The target was an EthD domain-containing protein from Alphaproteobacteria, possibly a single domain of the full protein, and the binder was a nanobody. The site combined a largely helical surface with hydrophobic strand residues and a loop bearing an arginine.

Target sequence: MFKAVCLLKRRPGMSFEEFVEYYETNHRKLGEKWLNGPTRYVRRYLHPVNNPVSGETPELDYDVLTEMWFETREAFDVAMAALSRPEAAQEILEDEVKLFDRSKISLCWIEERESDLR

Starting nanobody: QVQLVESGGGLVQAGGSLRLSCAASGSLVDLANMGWYRQAPGKQRELVAAINEFGRTNYADSVKGRFTISRDNAKNTVYLQMNSLKPGDTAVYYCNLKLFITMADVDYWGQGTQVTVSS

Predicted complex (target, then binder):
Amino acid sequence: MFKAVCLLKRRPGMSFEEFVEYYETNHRKLGEKWLNGPTRYVRRYLHPVNNPVSGETPELDYDVLTEMWFETREAFDVAMAALSRPEAAQEILEDEVKLFDRSKISLCWIEERESDLR
Amino acid sequence: QVQLVESGGGLVQAGGSLRLSCAASGSLVDLANMGWYRQAPGKQRELVAAINEFGRTNYADSVKGRFTISRDNAKNTVYLQMNSLKPGDTAVYYCNLKLFITMADVDYWGQGTQVTVSS
């Protein structure tokens, strides 16, 4: 299983609630349209909690972790090549400018170490 | 659909100057990274200079202080001012336009323009 995550911040001037609504009603569908062959496509919205030591609720650098899982690294590479086609990239870009702070987009892959809690 | 039209190459004496231009047409080109790559015969293509959608520039070490990249968003045109040219700057110069999306990018390339620096 190859697991990729995008770390994403809403564009300036957008509320968190507007961000979730737009992502789930518009941008998610573009992901489903153009993203080839994921086994999971999950948006994990982040809700900061108050820090009891400082008394503050922190401004997080990201609002959402968007996870995409693939059976293999090769399947992920095929999916990225499909997104790189001009028609897919241009449609996604038009929607990204409405939703994300593009200066804060980060992509990484996940290395997991899982405890056995049986 | 993106199209790139390059101009400004040619023959110049060492120590001279040239200004390359690359006009972009198409959707969303103002959100792109634009830049110049060069390739001499038998060499790999290398980045010369790039400018992103926010105006931030990046230069190859070999051209810092001599070359300046700039962008005119009203004309969707990127310029490369090449000063103090050396014979080692002789190459085909390619305009590049790169659209970034969250997980991928797409490259557009010009046809290339020859720059020849005589000693």

All structures and binding effects described here were computed, and however plausible, none was measured. Residues are numbered sequentially along each chain, without an antibody numbering scheme, and substitutions always refer to the binder.

At the start, the binder's CDR3 supplied most of the interface, with Met103 against the target's Cys6, Met68, Phe76, Met80 and Leu107. In CDR1, Leu28 and Leu31 lay against target Leu93, and in CDR2, Glu53 formed a salt bridge with target Arg102.

The first trial, T102S, gave a predicted binder equivalent to the starting design, which remained the running best. Serine in this CDR3 position kept threonine's backbone and side-chain hydrogen bonds to target Glu96, while its packing shifted from target Cys6 to Ile105. Threonine's methyl group thus appeared dispensable.

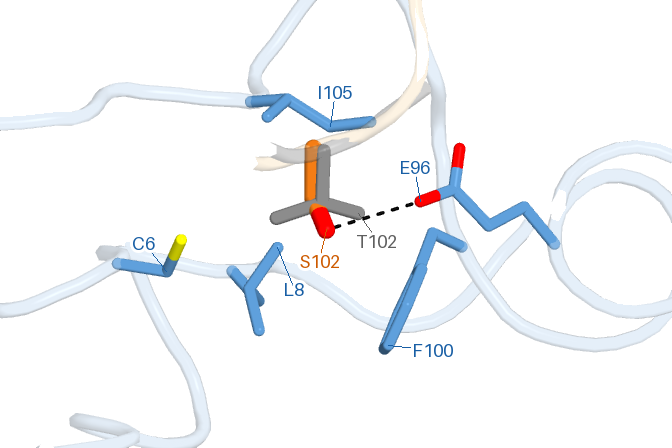
T102S, with the old side chain in gray, the new one in orange, and target residues including Cys6, Glu96 and Ile105 in blue. The close-ups each come from a single predicted structure, whose polar contacts are dashed; some don't hold up in repeat predictions, and the text doesn't count them.

All told, the F100G variant was predicted to bind far more strongly, and it became the running best. Phe100 of CDR3 had contributed only a backbone hydrogen bond to target Arg102, which glycine preserved. Binder Leu28, Leu31 and Phe54 gained packing against target Gln90, Val97 and Arg102, respectively. Removing the ring, or freeing the backbone, probably let the neighboring loops settle closer.

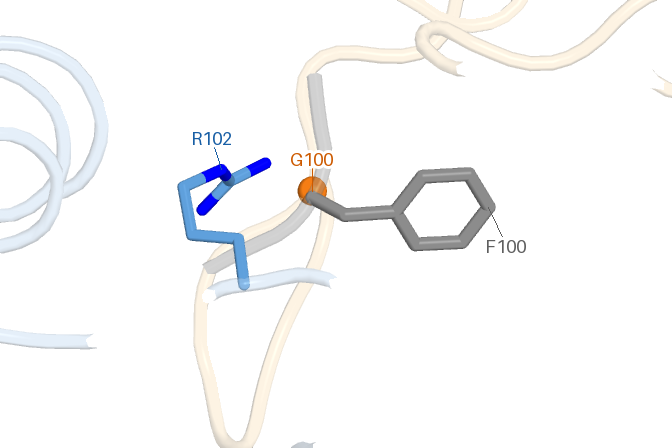
F100G beside target Arg102.

The L31Y+E53G+F54T+L99W variant's predicted affinity fell sharply, and the trial was discarded. No reliable complex emerged, so the new contacts were unknown. Glycine could not have kept the salt bridge to target Arg102, and threonine lacked the ring that had covered target Arg102 and Ser103, but the substitutions could not be judged separately.

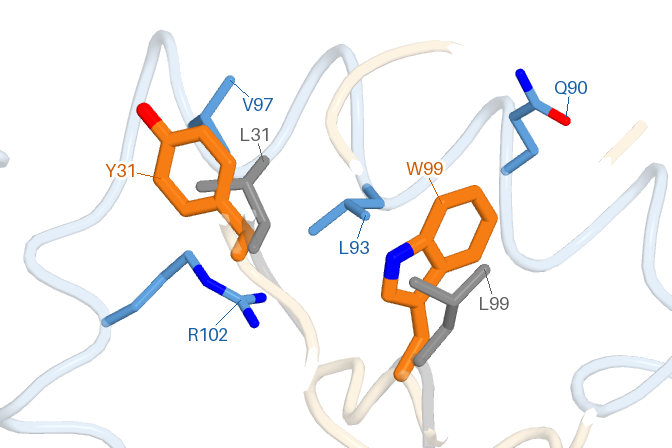
L31Y and L99W with target Gln90, Leu93, Val97 and Arg102.

Binding was modelled for F54Y+G100A+I101V+A104Y, which hurt it severely and was set aside. Again the binder's placement was uncertain. Alanine restored a side chain at position 100, and tyrosine added bulk where Ala104 had rested on target Leu83. Either might have crowded the interface.

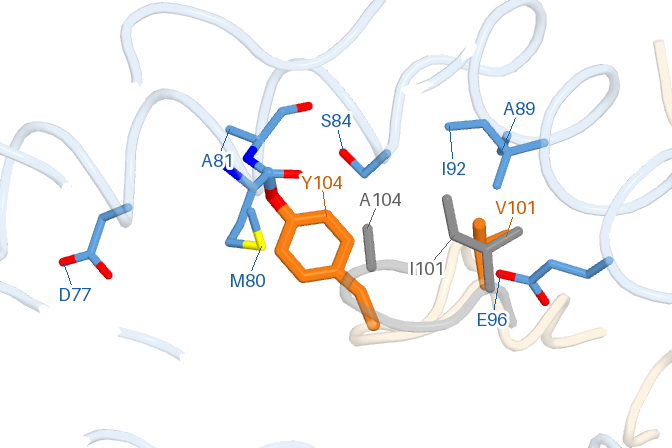
I101V and A104Y with target residues including Met80, Ser84, Ala89 and Ile92.

Predicted binding under L28K+L31I+I101T+D105H was greatly impaired, leaving the running best unchanged. Binder Lys28 lost leucine's packing on target Gln90, Leu93 and Glu94, Ile31 no longer reached target Val97, and His105 lost the backbone hydrogen bond to target Ser84. Binder Thr101 kept isoleucine's partners, suggesting that the damage lay elsewhere, perhaps in CDR1's weakened hold on the helix.

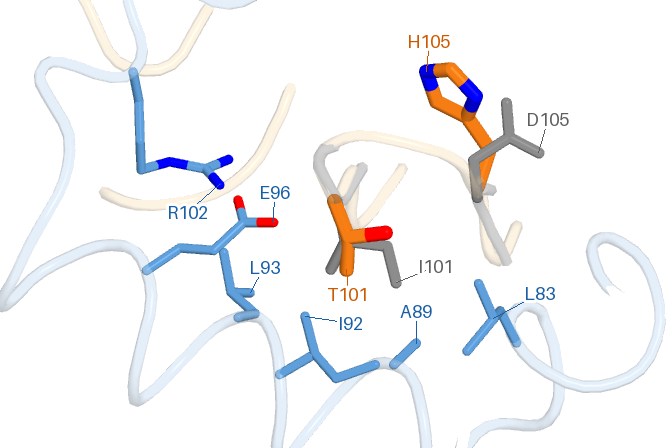
I101T and D105H with target residues including Leu83, Ala89, Ile92 and Leu93.

L31Y+L99R yielded a better predicted binder and became the running best. Binder Tyr31 covered target Leu93 and Val97, as leucine had. Arg99 in CDR3 retained packing on target Leu93, reached Ala89 and hydrogen-bonded to Gln90, which binder Leu28 no longer touched. Arginine's nonpolar stem and polar tip plausibly suited this mixed surface, although the gain belonged to the pair.

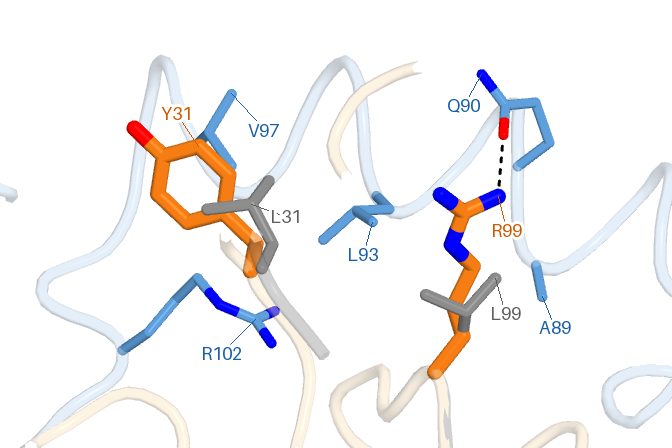
L31Y and L99R with target Ala89, Gln90, Leu93, Val97 and Arg102.

Relative to the running best, E53R+V106L made the nanobody a far poorer predicted binder, and it was dropped. The model found no dependable binding arrangement. A positive charge now replaced the salt-bridge partner of target Arg102, making repulsion a likely cause. Leucine might also have fitted poorly where binder Val106 had met target Ser84, Arg85 and Pro86.

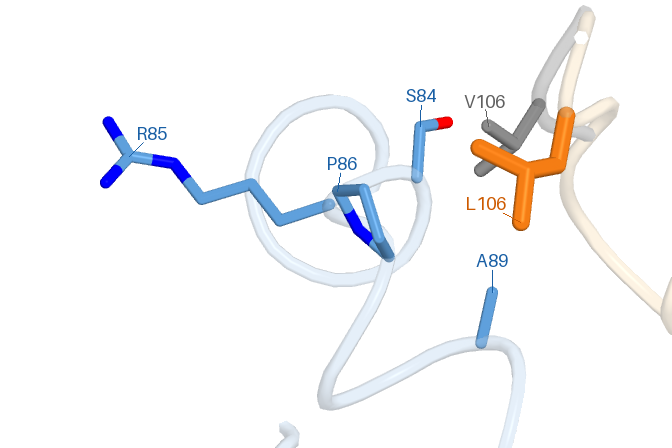
V106L with target Ser84, Arg85, Pro86 and Ala89.

Overall, N33T+I101T+T102S+D105S was predicted to bind more strongly, and all four substitutions were carried forward. Binder Thr101 still packed on target Ala89, Ile92 and Leu93, though no longer on Glu96, and Ser102 kept the hydrogen bonds to target Glu96. Position 33 remained out of steady contact, and position 105 still only grazed target Ser84. Elsewhere, binder Tyr31 reached target Arg102, and Met103 exchanged target Phe76 for Leu83. These small shifts did not clearly explain the gain.

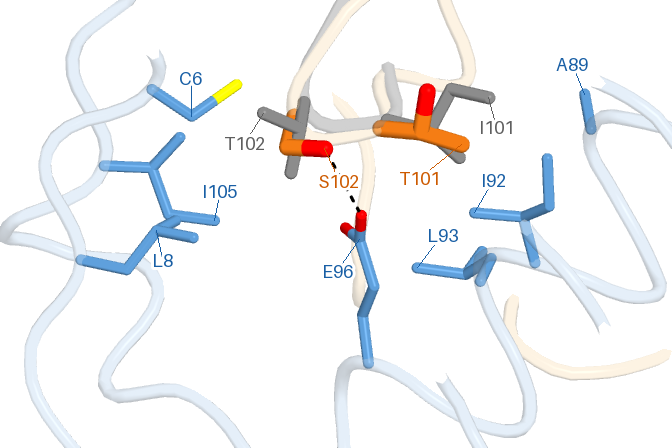
I101T and T102S with target residues including Ala89, Ile92, Leu93 and Glu96.

The computed affinity of Y31V+E53Y+T101N+S102H decreased greatly, so the running best stood. Binder Val31 lost target Val97, Tyr53 replaced the salt bridge to target Arg102 with a hydrogen bond and packing, and Asn101 bonded to the backbone of target Ala89. Binder His102 reached further, to target Cys6, Leu8, His27 and Phe100, but its neighbor Met103 lost target Cys6, Met80 and Leu107. The larger ring may have displaced the methionine.

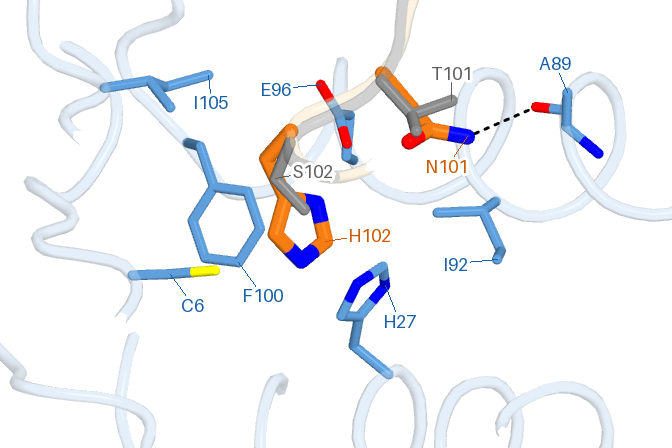
S102H and T101N with target residues including Cys6, His27, Ala89 and Glu96.

Binding was next computed for F54I+S102Y, which hurt it and was not retained. Binder Ile54 lost phenylalanine's contacts with target Arg102 and Ser103. Binder Tyr102 packed widely and hydrogen-bonded to target His27, but gave up the side-chain bond to target Glu96. Binder Met103 again withdrew from target Met80 and Leu107, suggesting that a ring at position 102 gained its contacts at its neighbor's expense.

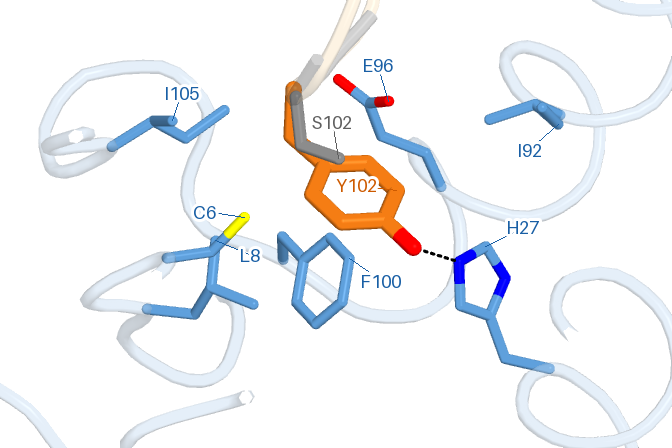
S102Y with target residues including Leu8, His27, Glu96 and Phe100.

With E53W, predicted binding was severely impaired, and the glutamate was kept. No trustworthy complex was obtained. This lone substitution showed that position 53 mattered in itself: tryptophan could not pair its charge with target Arg102, and its bulk may have compounded the loss.

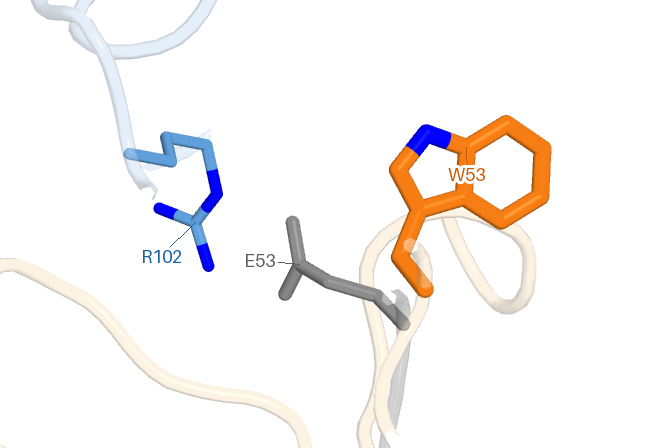
E53W beside target Arg102.

Y31K brought essentially no change in predicted binding, and tyrosine stayed. Lysine packed on target Leu93, presumably through its aliphatic stem, but missed Val97 and Arg102. Binder Ser27 also lost a hydrogen bond to target Gln90, and Met103 lost target Leu107. The contacts did not explain this tolerance, but an aromatic ring at position 31 seemed unnecessary.

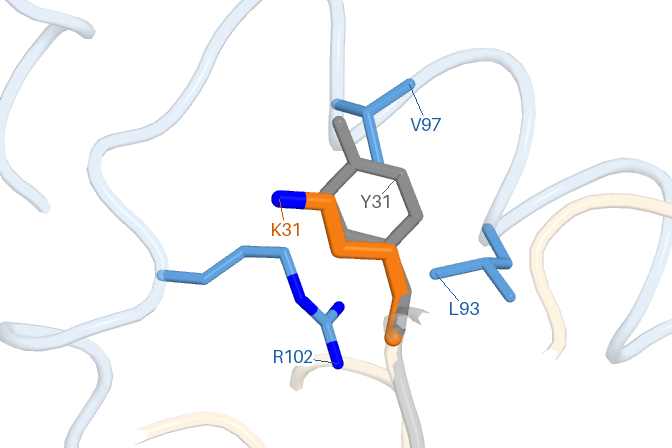
Y31K with target Leu93, Val97 and Arg102.

Compared with the running best, F54R+R99T+S102G+S105P made a much poorer predicted binder and was discarded. Binder Arg54 and Pro105 had no lasting target contact, and Thr99 scarcely reached target Leu93. Binder Gly102 kept only the backbone bond to target Glu96, and CDR1's contacts shifted as well. The decline probably reflected several losses together.

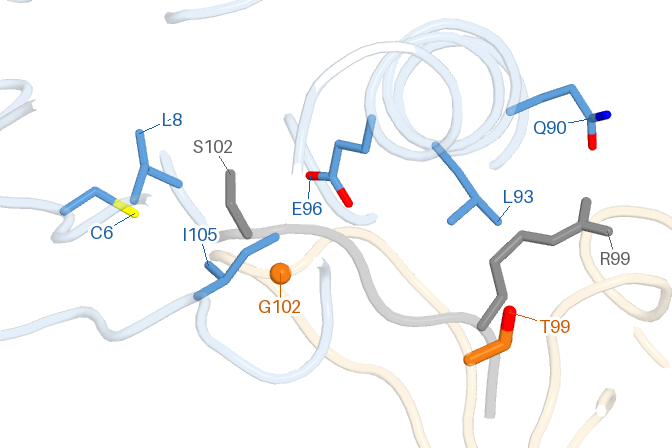
S102G and R99T with target residues including Gln90, Leu93, Glu96 and Ile105.

On balance, T101I+M103L+A104G+V106A was expected to bind more weakly and was not adopted. Binder Ile101 added contacts with target Leu83 and Glu96, and Leu103 kept methionine's partners. However, binder Gly104 lost target Leu83, and both it and Ala106 merely brushed the surface around target Ser84. Thinner packing along this edge was a plausible cause.

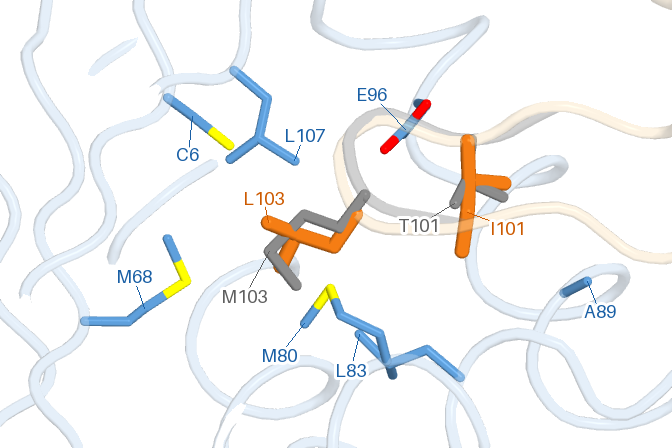
M103L and T101I with target residues including Cys6, Met68, Met80 and Leu107.

Predicted affinity also decreased for Y31L+M103L+A104G+V106A, and the running best was retained. Binder Leu31 touched only target Leu93, Gly104 had no steady partner, and Ala106 made glancing contacts. This time binder Leu103 packed only on target Met68 and Ile92, suggesting that leucine, beside these trimmed neighbors, did not reliably reproduce methionine's fit.

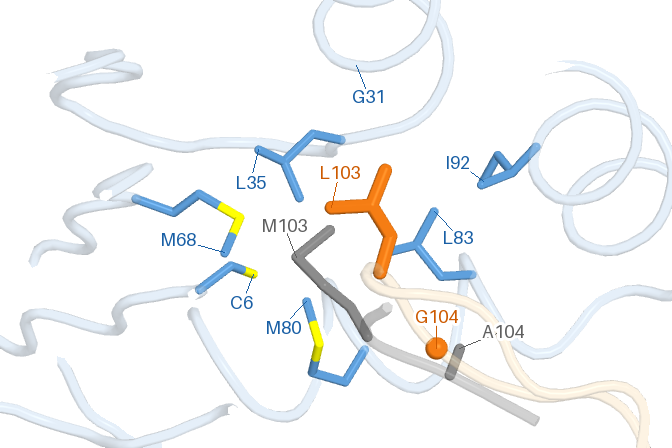
M103L and A104G with target residues including Met68, Met80, Leu83 and Ile92.

Binding was evaluated for D30E, which was predicted neither to help nor to hurt and was not carried forward. Neither acidic side chain at this CDR1 position made steady contact with the target, so the extra methylene presumably had little to affect.

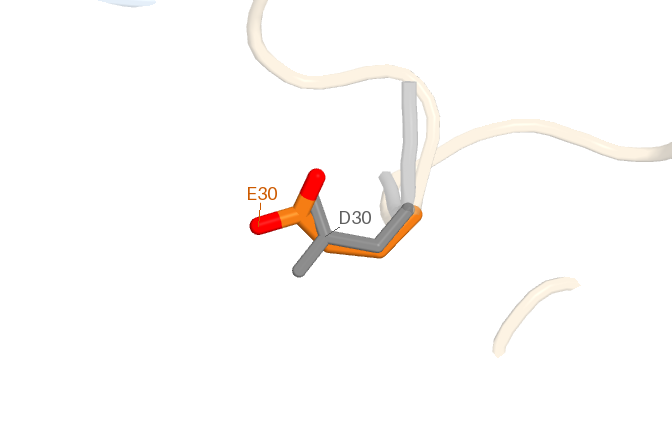
D30E, with no target residue near enough to be drawn.

Under Y31W+T101I+M103L+A104F, modelled binding was greatly impaired, and the running best held. Binder Trp31 kept target Val97 and Arg102 but lost Leu93, while Ile101 kept threonine's partners. Binder Phe104 added target Ala89, yet Leu103 lost target Leu83 and Val106 lost target Pro86. The larger rings may have pushed the loops out of place, although M103L could also have contributed.

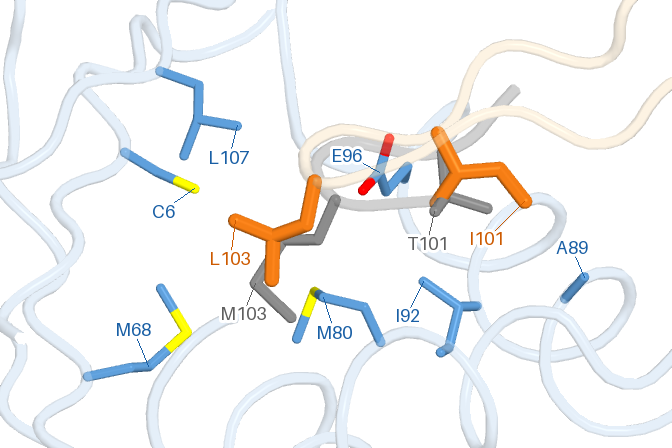
M103L and T101I with target residues including Met68, Met80, Ala89 and Ile92.

The overall best design carried L31Y+N33T+L99R+F100G+I101T+T102S+D105S. It was predicted to bind far better than the starting nanobody, with a confidently modelled interface.

Final nanobody: QVQLVESGGGLVQAGGSLRLSCAASGSLVDYATMGWYRQAPGKQRELVAAINEFGRTNYADSVKGRFTISRDNAKNTVYLQMNSLKPGDTAVYYCNLKRGTSMASVDYWGQGTQVTVSS

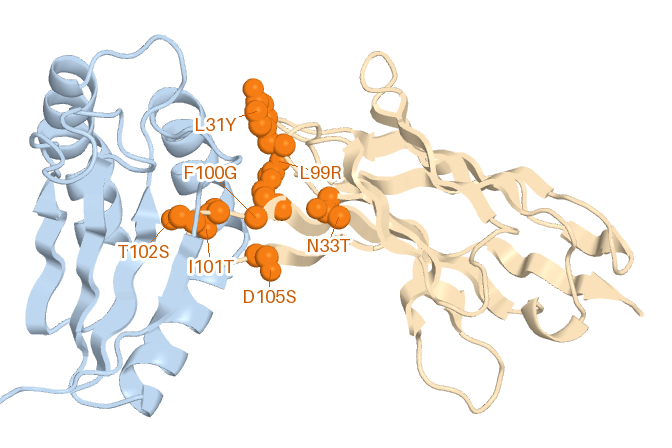
The final complex, with the target in pale blue, the binder in pale orange, and side chains that differ from the start as orange spheres.

For this target, the predictions favored a compact CDR3. Glycine at binder position 100, whose backbone bonded to target Arg102, gave the clearest individual gain. Position 102 suited serine or threonine, small hydroxyl side chains able to bond to target Glu96. Beside it, flexible Met103 occupied the hydrophobic patch of target Cys6, Met68, Met80, Leu83 and Leu107, while Ala104 and Val106 covered the edge near target Ser84.

The target helix around Leu93 was best served by packing from binder Leu28, Tyr31, Arg99 and Thr101, although lysine was tolerated at position 31. Target Arg102 favored an acidic partner at binder position 53, with Phe54 alongside. The predictions argued most directly against replacing Glu53 or restoring phenylalanine at position 100. On the weaker evidence of combined substitutions, they also discouraged replacing Phe54, placing rings at positions 102 or 104, and pairing Leu103 with trimmed side chains at 104 and 106.